# A Minibinder on a Helix-Turn-Helix Regulator, Mutation by Mutation

## The target and its site

The target is a helix-turn-helix transcriptional regulator from Burkholderiaceae, possibly shown as a single domain of the full protein. Proteins of this family typically bind DNA and control transcription. The binder is a 70-residue minibinder. All structures and binding effects described below are computed predictions, not measurements, and whether any of these designs really binds is unknown.

Target sequence: MLSLSPTSSSSSAPDLAGANRHAARVPDRVSRAVERAVNFIDACFAEPISLSELAAVAELSISRFAVRFSAEIGVSPQQYVRLVRVRHAQRLLRRGMPPSIVAAEVGFFDQSHLCRHFKRVLGITPGEWLSTNG

Starting binder: QDLRDLLDSGASPEEVREQLQRAVEALRGPPDGRSAFRQLGVEFFARYRPDEDEQEEQAEIFREAFRELR

In silico complex, binder last:
């Protein structure tokens, strides 16, 4: 049932609304297993989340979890965590938090890792993003 | 009484929030407190299903707890 229902204003996950172009989208219908994992990621993304922890939350084996999550969400669990981290990094950067501190706050290893993943997700560095956004 | 028993008893959102805050306080001292709180999160999110409107609030409670445990 994933064929079409991006029902218009169903971006009912407001924390994703501003970054949905580049962030993972949460479909209107996900299994309970995937829903549990998404809720856990939203709460714990800044921590070192393992795939085994996500699978445990979903009550699935690791391989079944990864397959189902990717099928329902559209990206791997690891990519989803990175997208959530980048979305939160944008908010902290706009508040003026230094990038080295932002990296730690959202769960990237260091500023270099933040910049690399931020650019991979948004196409520009945090510095470029701040100067144009905005 | 741990969070599991509270959830099984039908606790209000306020009681859940209070229990999570007590868990943060208990875990502040030990060196593995963040890891222990993350495991509590695994159990919480495996059992508790928030309403759409509550999901972000609960996520924020956990995020703040992890910041306090750093």
């Amino acid at each position: 049932m994933l064929s079409l229902s991006p029902t218009s204003s169903s971006s009912s996950a407001p924390d994703l609304a501003g970054a949905n172009r580049h962030a993972a989208r949460v479909p209107d219908r996900v299994s309970r297993a995937v829903e549990r994992a998404v809720n856990f990621i939203d709460a714990c993304f800044a921590e070192p989340i393992s795939l085994s922890e996500l699978a445990a939350v979903a009550e699935l084996s690791i391989s079944r979890f990864a397959v189902r999550f990717s099928a329902e969400i559209g990206v791997s669990p690891q990519q989803y965590v990175r997208l959530v981290r980048v979305r939160h990094a944008q908010r902290l950067l706009r508040r003026g938090m230094p990038p080295s501190i932002v990296a730690a706050e959202v769960g990237f290893f260091d500023q270099s890792h933040l910049c690399r993943h931020f650019k991979r997700v948004l196409g520009i560095t945090p510095g470029e993003w701040l100067s144009t956004n905005g | 009484q741990d969070l599991r028993d509270l959830l099984d008893s039908g606790a209000s959102p306020e009681e859940v929030r209070e229990q999570l805050q007590r868990a943060v306080e208990a875990l502040r001292g030990p060196p593995d407190g963040r890891s222990a709180f993350r495991q509590l999160g695994v159990e919480f999110f495996a059992r508790y299903r928030p309403d759409e409107d509550e999901q972000e609030e609960q996520a924020e409670i956990f995020r703040e707890a992890f910041r306090e445990l750093r």

The target's site is chemically mixed. F40, A43, A56 and V57 offer nonpolar surface, while E47 and E53 are acidic and R32 and R36 are basic. N39 and D42 add polar groups. The binder meets this surface mainly with its helices 3 and 4 and the loop between them. Each variant below is compared with the template, meaning the best design so far.

## F45Y

This mutation changes a phenylalanine in the binder's helix 3 to tyrosine. Predicted affinity rises, so Y45 is carried into the template. F45 lies against the target's N39, F40 and A43, and Y45 covers the same three residues. A likely reason for the gain is that tyrosine keeps the aromatic ring while adding a hydroxyl that suits a partly polar neighborhood. Elsewhere, the binder's R63 gains a salt bridge with the target's D42.

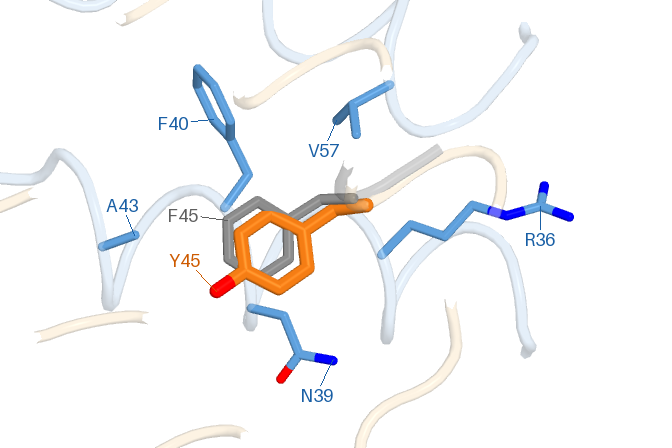
F45Y in close-up, with the old side chain in gray, the new one in orange and the target's R36, N39, F40, A43 and V57 in blue. The close-ups each come from a single predicted structure, whose polar contacts are dashed; only those that persist from model to model count as bonds in the text.

## Q55K

Here a glutamine in helix 4 becomes lysine. Predicted affinity is essentially unchanged, and the template stays as it is. Q55 hydrogen-bonds to D42 and to the backbone of N39 on the target, whereas K55 makes only light contact with E35 and N39. The binder's R63 also loses its salt bridge with D42. On contacts alone one might expect a drop, so they don't fully explain the result; lysine's positive charge near acidic E35 may offset some of the loss.

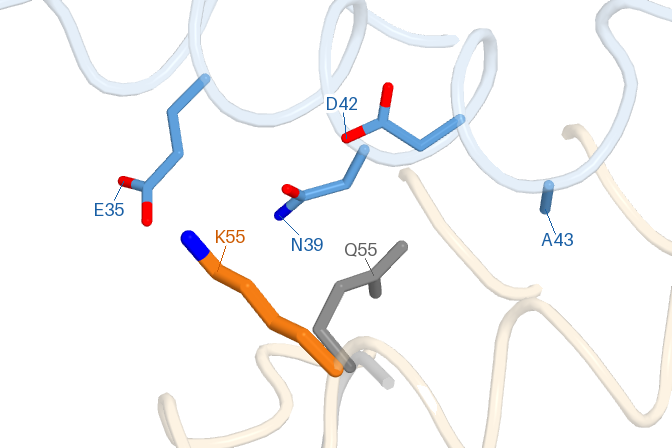
Q55K in close-up, with the target's E35, N39, D42 and A43.

## R34G + R38G + A46Y

All three mutations lie in helix 3: two arginines become glycine, and an alanine becomes tyrosine. The variant is predicted to bind far worse, and the template stands. In the template, R34 pairs with the target's E47 and R38 with E53, while A46 sits against V57 and its backbone hydrogen-bonds to R36. The model finds no reliable placement for the variant, so its new contacts can't be read. Glycine cannot replace arginine's charge, which probably matters beside two glutamates, but the three effects can't be separated here.

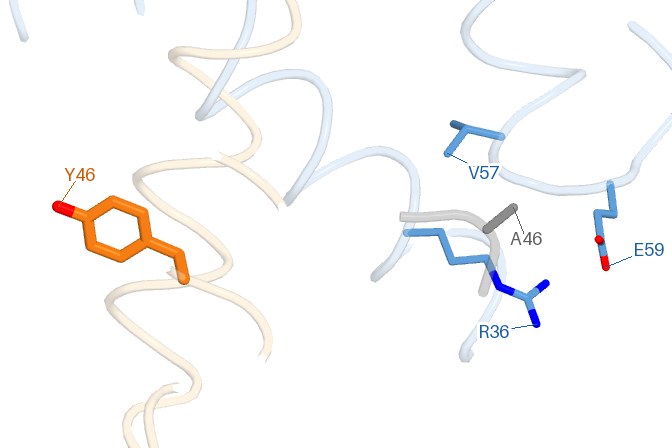
A46Y laid onto the template's pose, with the target's R36, V57 and E59.

## R49E + Q55Y + R67N

One mutation falls in the loop after helix 3 and two in helix 4. Predicted affinity falls sharply, and none of the three is kept. The template's R49 sits near the target's R32, a residue of the same charge, but also pairs with E35. Q55 hydrogen-bonds to D42 and the N39 backbone, and R67 only grazes E105. With no dependable pose for the variant, the cause stays open; one possibility is that Y55 is too bulky and lacks glutamine's amide.

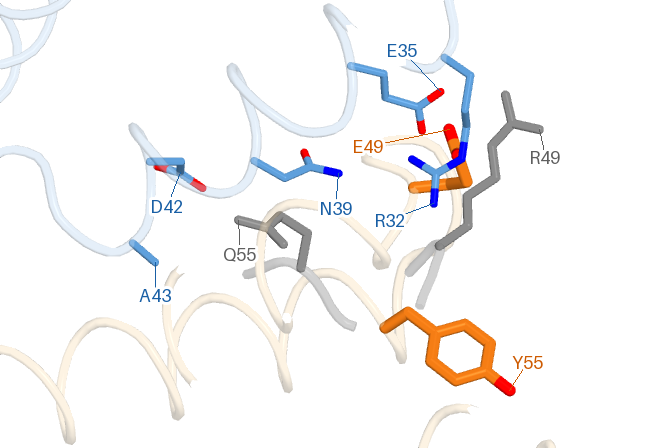
Q55Y and R49E laid onto the template's pose, with the target's R32, E35, N39, D42 and A43.

## A46Y

This variant tests the helix 3 alanine-to-tyrosine change by itself. It is expected to be a far weaker binder, and A46 remains. The small A46 side chain rests on the target's V57, and its backbone hydrogen-bonds to R36. Tyrosine is much larger, so it probably doesn't fit in that close space, though the lack of a trustworthy pose prevents a direct check. A46Y alone is therefore enough for a large predicted loss, which leaves the two glycines tried with it earlier unjudged.

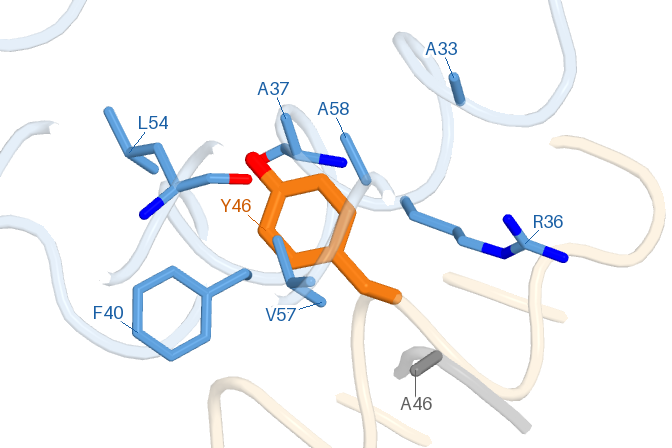
A46Y laid onto the template's pose, with the target's A33, R36, A37, F40, L54, V57 and A58.

## Y48K + A59V + R70K

These mutations touch the loop after helix 3, the middle of helix 4 and the binder's last residue. Predicted affinity is far lower, and the template is unchanged. Y48 has slight contact with the target's R32, and R70 with A104 and E105; A59 fits more closely against D42 and A43. The variant's pose is too uncertain to compare. K48 would bring a positive charge toward R32, a plausible handicap, but no single mutation can be blamed.

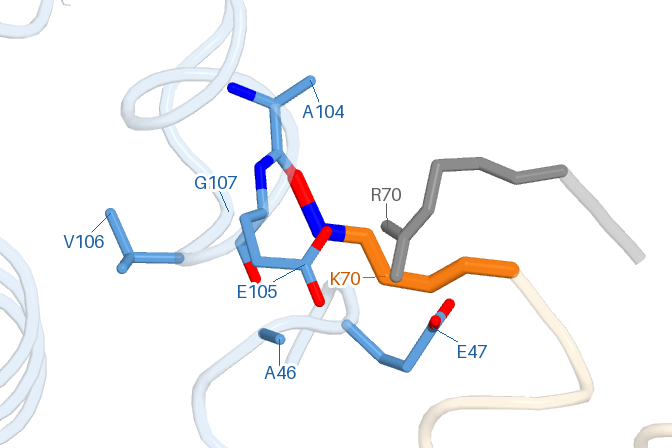
R70K in close-up, with the target's A46, E47, A104, E105, V106 and G107.

## L3F + Y48F + R49D

One mutation is in helix 1, and two are neighbors in the loop after helix 3. The variant is predicted to bind better, so F3, F48 and D49 all join Y45 in the template. R49 had sat close to the target's R32, positive against positive. D49 instead forms salt bridges with both R32 and R36, and this reversal of charge plausibly helps. F48 has only slight contact, now with R36, and residue 3 has no lasting contact before or after. Because the three arrive together, the gain can't be assigned to D49 alone.

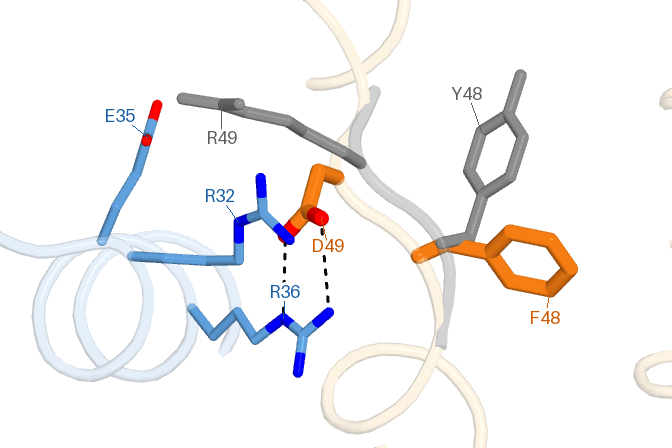
R49D and Y48F in close-up, with the target's R32, E35 and R36.

## D51T

This single mutation replaces an aspartate in the loop leading to helix 4. Predicted affinity drops by a large margin, and D51 is kept. D51 has no stable contact with the target, and the variant yields no usable pose. The contacts therefore don't explain the loss. Threonine removes a negative charge, which may matter within the binder itself, but that is only a guess.

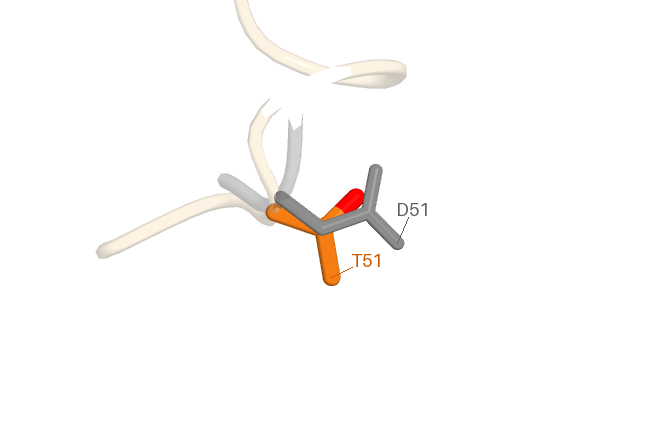
D51T laid onto the template's pose, with no target residue close enough to be drawn.

## R47Q

An arginine in helix 3 becomes glutamine. The variant is expected to be a much weaker binder, and R47 stays. In the template, R47 just brushes the target's R36, another positive residue, so losing its charge might have seemed harmless. The model gives no pose firm enough to show what changes, and the contacts leave this result unexplained.

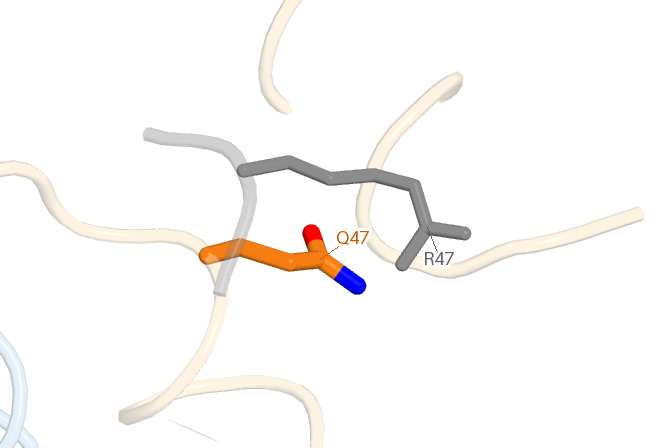
R47Q laid onto the template's pose, with no target residue close enough to be drawn.

## D8S + R47Q + Q55K

This variant combines R47Q and Q55K, both seen before, with a helix 1 change. It is predicted to bind worse, though not by the widest margin, and the template holds. K55 now forms a salt bridge with the target's E35 but gives up Q55's hydrogen bond to the N39 backbone. Q47 has no lasting contact, D8 had none to lose, and D49 no longer rests on R32. These lost contacts may outweigh the new charge pair. R47Q alone fared worse than this combination, so the mutations' effects don't simply add up.

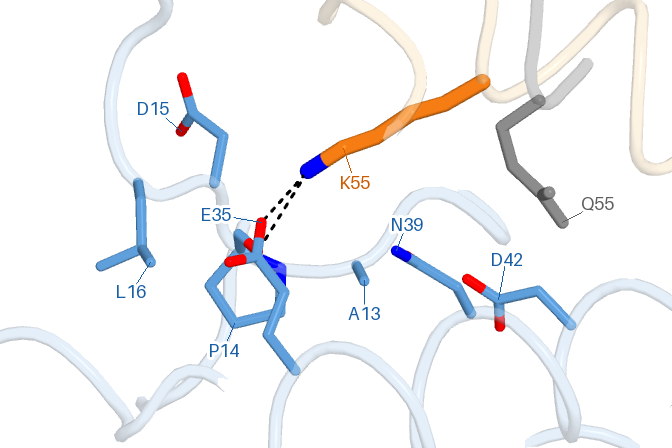
Q55K in close-up, with the target's A13, P14, D15, L16, E35, N39 and D42.

## Y45R + D49E + F62Y

The mutations fall in helix 3, the following loop and helix 4. Predicted affinity falls steeply, and Y45, D49 and F62 are retained. Y45 covers the target's N39, F40 and A43; D49 pairs with R32 and R36; F62 lies on A43. The variant has no dependable pose. R45 would replace an aromatic ring with a charged chain beside nonpolar F40 and A43, a likely mismatch, but the other two changes may contribute.

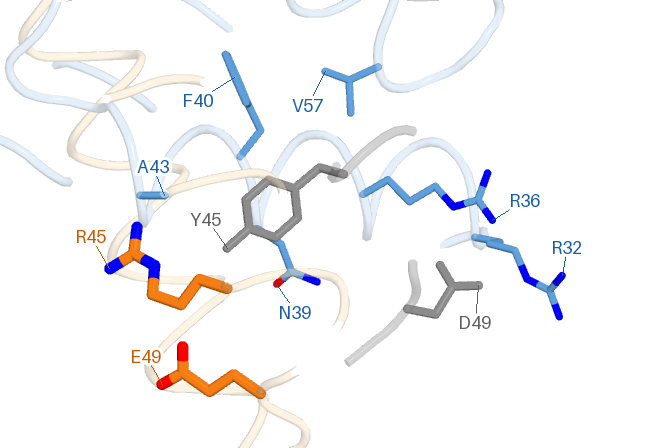
Y45R and D49E laid onto the template's pose, with the target's R32, R36, N39, F40, A43 and V57.

## F62Y + R63Q + F66L

All three mutations are in helix 4. The variant is predicted to bind far worse, and the template keeps its original residues. This time the pose can be read. Q63 retains contact with the target's A43 but loses R63's hydrogen bond to the D42 backbone and its contact with F45. Y62 moves from A43 to C44, while L66 still covers C44 and E47. D49 also loses its salt bridge with R36. The shorter, uncharged Q63 probably reaches less of the site, but the mutations' shares can't be separated.

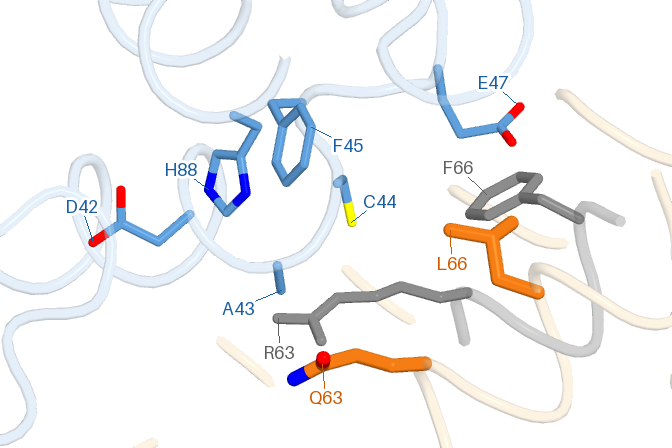
R63Q and F66L in close-up, with the target's D42, A43, C44, F45, E47 and H88.

## F66Y + R67A + R70E

These mutations cluster at the end of the binder. Predicted affinity is far lower, so none is adopted. F66 lies against the target's C44 and E47, while R67 and R70 touch the surface only lightly, R70 near E47 and A104. No trustworthy pose emerges. E70 would place a negative charge near E47, which may cause repulsion, yet F66Y and R67A remain possible causes too.

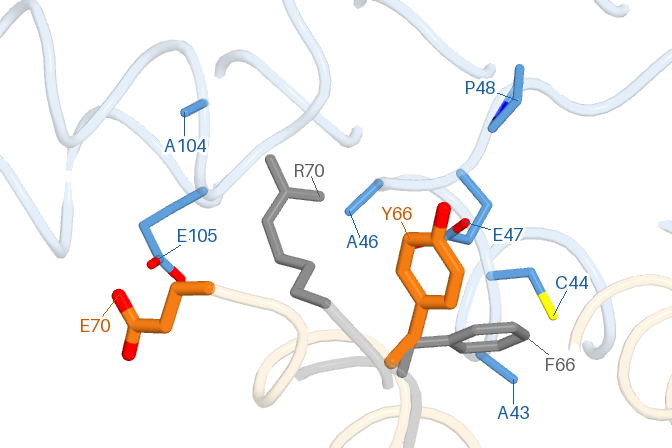
F66Y and R70E laid onto the template's pose, with the target's A43, C44, A46, E47, P48, A104 and E105.

## D49E + P50E + F66W

Two adjacent loop residues become glutamate, and a helix 4 phenylalanine becomes tryptophan. This is expected to be a far weaker binder, and the template remains. D49 pairs with the target's R32 and R36, P50 lightly meets N39, and F66 covers C44 and E47. E49 would keep the negative charge but on a longer side chain, and W66 is larger than phenylalanine, so size may be involved. Without a reliable pose, that can't be tested.

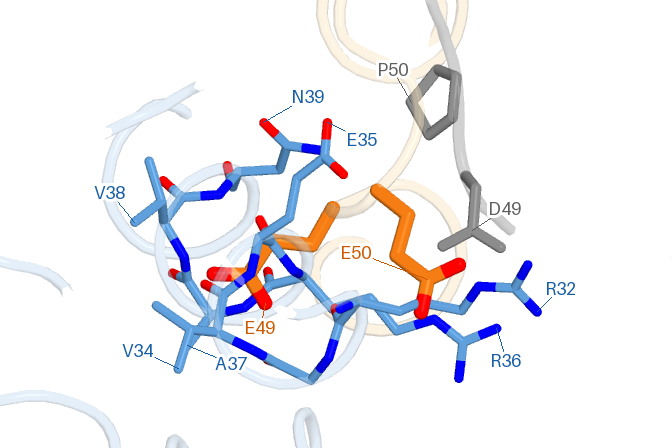
D49E and P50E laid onto the template's pose, with the target's R32, A33, V34, E35, R36, A37, V38 and N39.

## Q39F + Y45F + R70P

Two mutations lie in helix 3 and one at the binder's end; Y45F restores the starting residue. Predicted affinity falls by a wide margin, and the template is untouched. Q39 hydrogen-bonds to the target's E53, an interaction phenylalanine's side chain cannot make. That is one probable cost. Y45F also removes the hydroxyl gained earlier, and R70P removes a charge, but the pose is too unsure to weigh them.

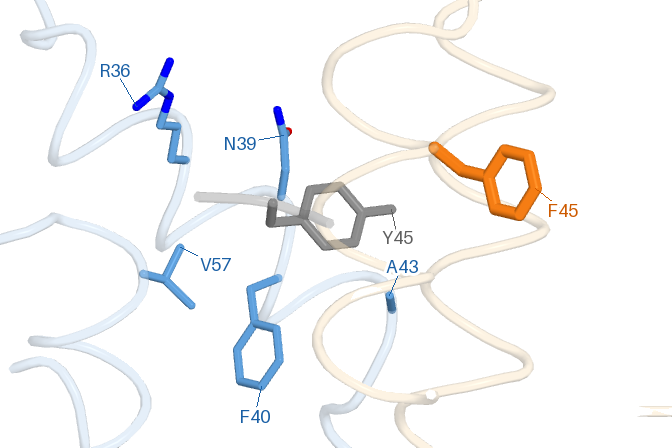
Y45F laid onto the template's pose, with the target's R36, N39, F40, A43 and V57.

## Y45F + A46D + F62M

This variant changes two neighbors in helix 3 and one residue in helix 4. It is predicted to bind much worse, and all three template residues stay. A46 nestles against the target's V57, so D46 would put a charge beside a nonpolar side chain, a likely penalty. Y45 and F62 both lie on A43, and changing them may add to the loss. The model offers no firm pose to settle the matter.

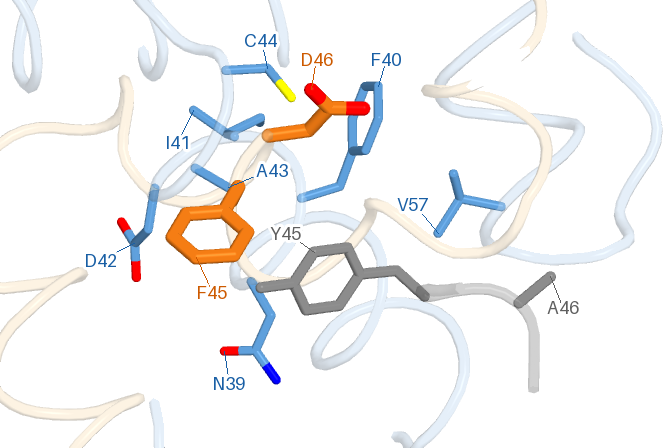
Y45F and A46D laid onto the template's pose, with the target's N39, F40, I41, D42, A43, C44 and V57.

## R34V + Q39E + F48N

Two helix 3 residues and one loop residue change. Predicted affinity falls far below the template's, which carries on. R34 forms a salt bridge with the target's E47, and Q39 hydrogen-bonds to E53; F48 has slight contact with R36. V34 has no charge to offer E47, and E39 would set one acid against another, so poorer electrostatics are a reasonable inference. The new pose is not dependable enough to confirm it.

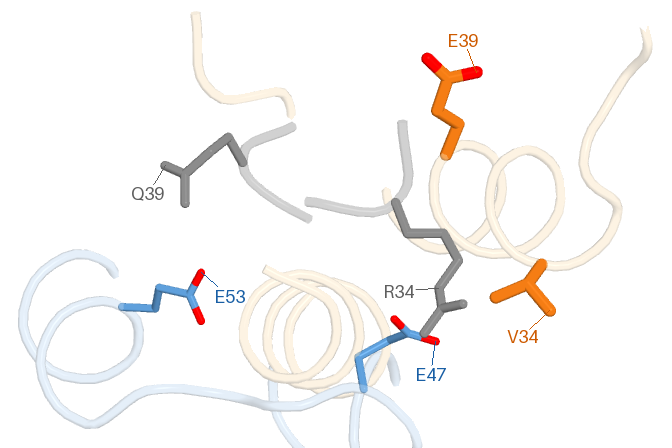
R34V and Q39E laid onto the template's pose, with the target's E47 and E53.

## P13V

A single proline in helix 2 becomes valine. The variant is predicted to bind far worse, and P13 is retained. Neither residue has a stable contact with the target, but contacts shift elsewhere: D49 loses its salt bridge with R36 and its contact with R32, while R38 gains a hydrogen bond to the P48 backbone. Proline is unusually rigid, so replacing it may disturb the binder's own shape, though the contacts don't establish this.

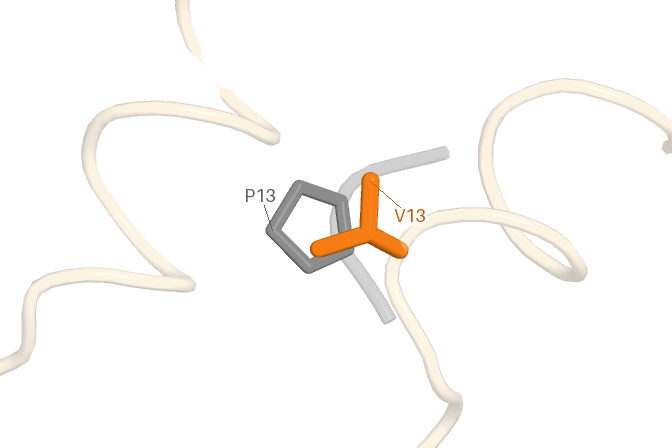
P13V in close-up, with no target residue close enough to be drawn.

## R34N + Q55Y + R63Q

The mutations span helices 3 and 4. Predicted affinity is again far lower, and the template keeps R34, Q55 and R63. These residues respectively pair with the target's E47, hydrogen-bond to the N39 backbone, and hydrogen-bond to the D42 backbone. Two positive charges disappear at an acidic edge of the site, a probable cost. With no reliable pose, Y55's part remains unknown.

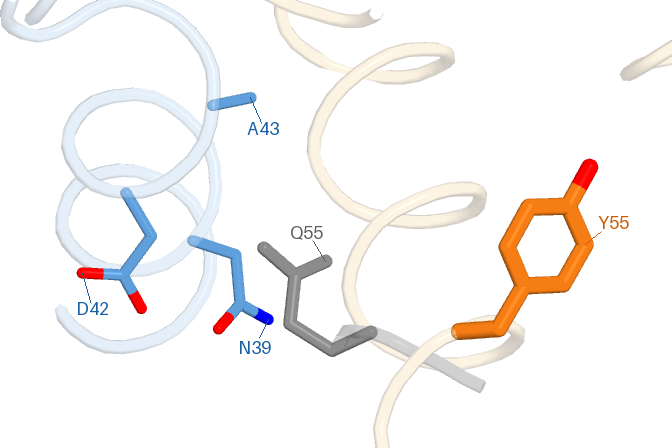
Q55Y laid onto the template's pose, with the target's N39, D42 and A43.

## The best design

The overall best is the template formed by F45Y followed by L3F + Y48F + R49D. It is predicted to bind far better than the starting design.

Final binder: QDFRDLLDSGASPEEVREQLQRAVEALRGPPDGRSAFRQLGVEFYARFDPDEDEQEEQAEIFREAFRELR

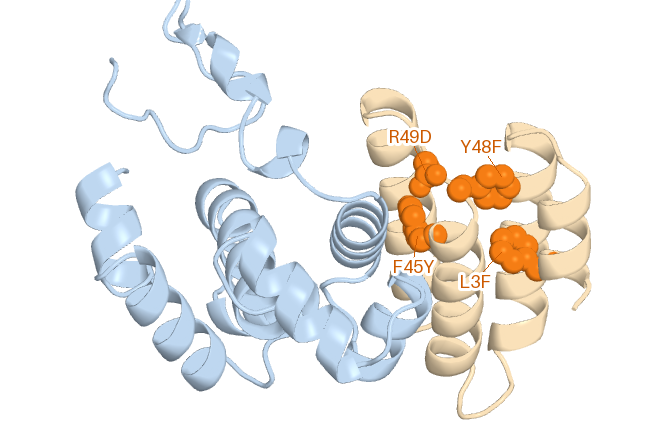
The whole final complex, with the target in pale blue, the binder in pale orange and the side chains that differ from the start as orange spheres.

## What this target wants from a binder

The predictions favor positive side chains at binder positions 34 and 38, facing the target's E47 and E53. Every replacement there does far worse, though always alongside other mutations. Q39 adds a hydrogen bond to E53, and the variants that change it also fall, with the same caveat.

In the middle of the site, the predictions favor an aromatic residue at 45, with tyrosine ahead of phenylalanine in the one direct test. Position 46 wants something small: tyrosine there is costly even alone. V42, A59, F62 and F66 supply further nonpolar contact, although V42 is never varied and the others change only in combinations.

Near the target's R32 and R36, a negative residue at 49 looks suitable. Aspartate arrives with a gain but is never isolated, and glutamate appears only in losing combinations. At 55, glutamine is a sound choice; lysine alone brings no gain, and tyrosine is tested only in groups. R63 appears useful beside D42, again without an isolated test.

The predictions advise against crowding position 46, placing acids toward E47 or E53, or assuming that residues with little or no target contact are free to change. R47Q, D51T and P13V each carry a large predicted loss alone, for reasons the contacts don't reveal.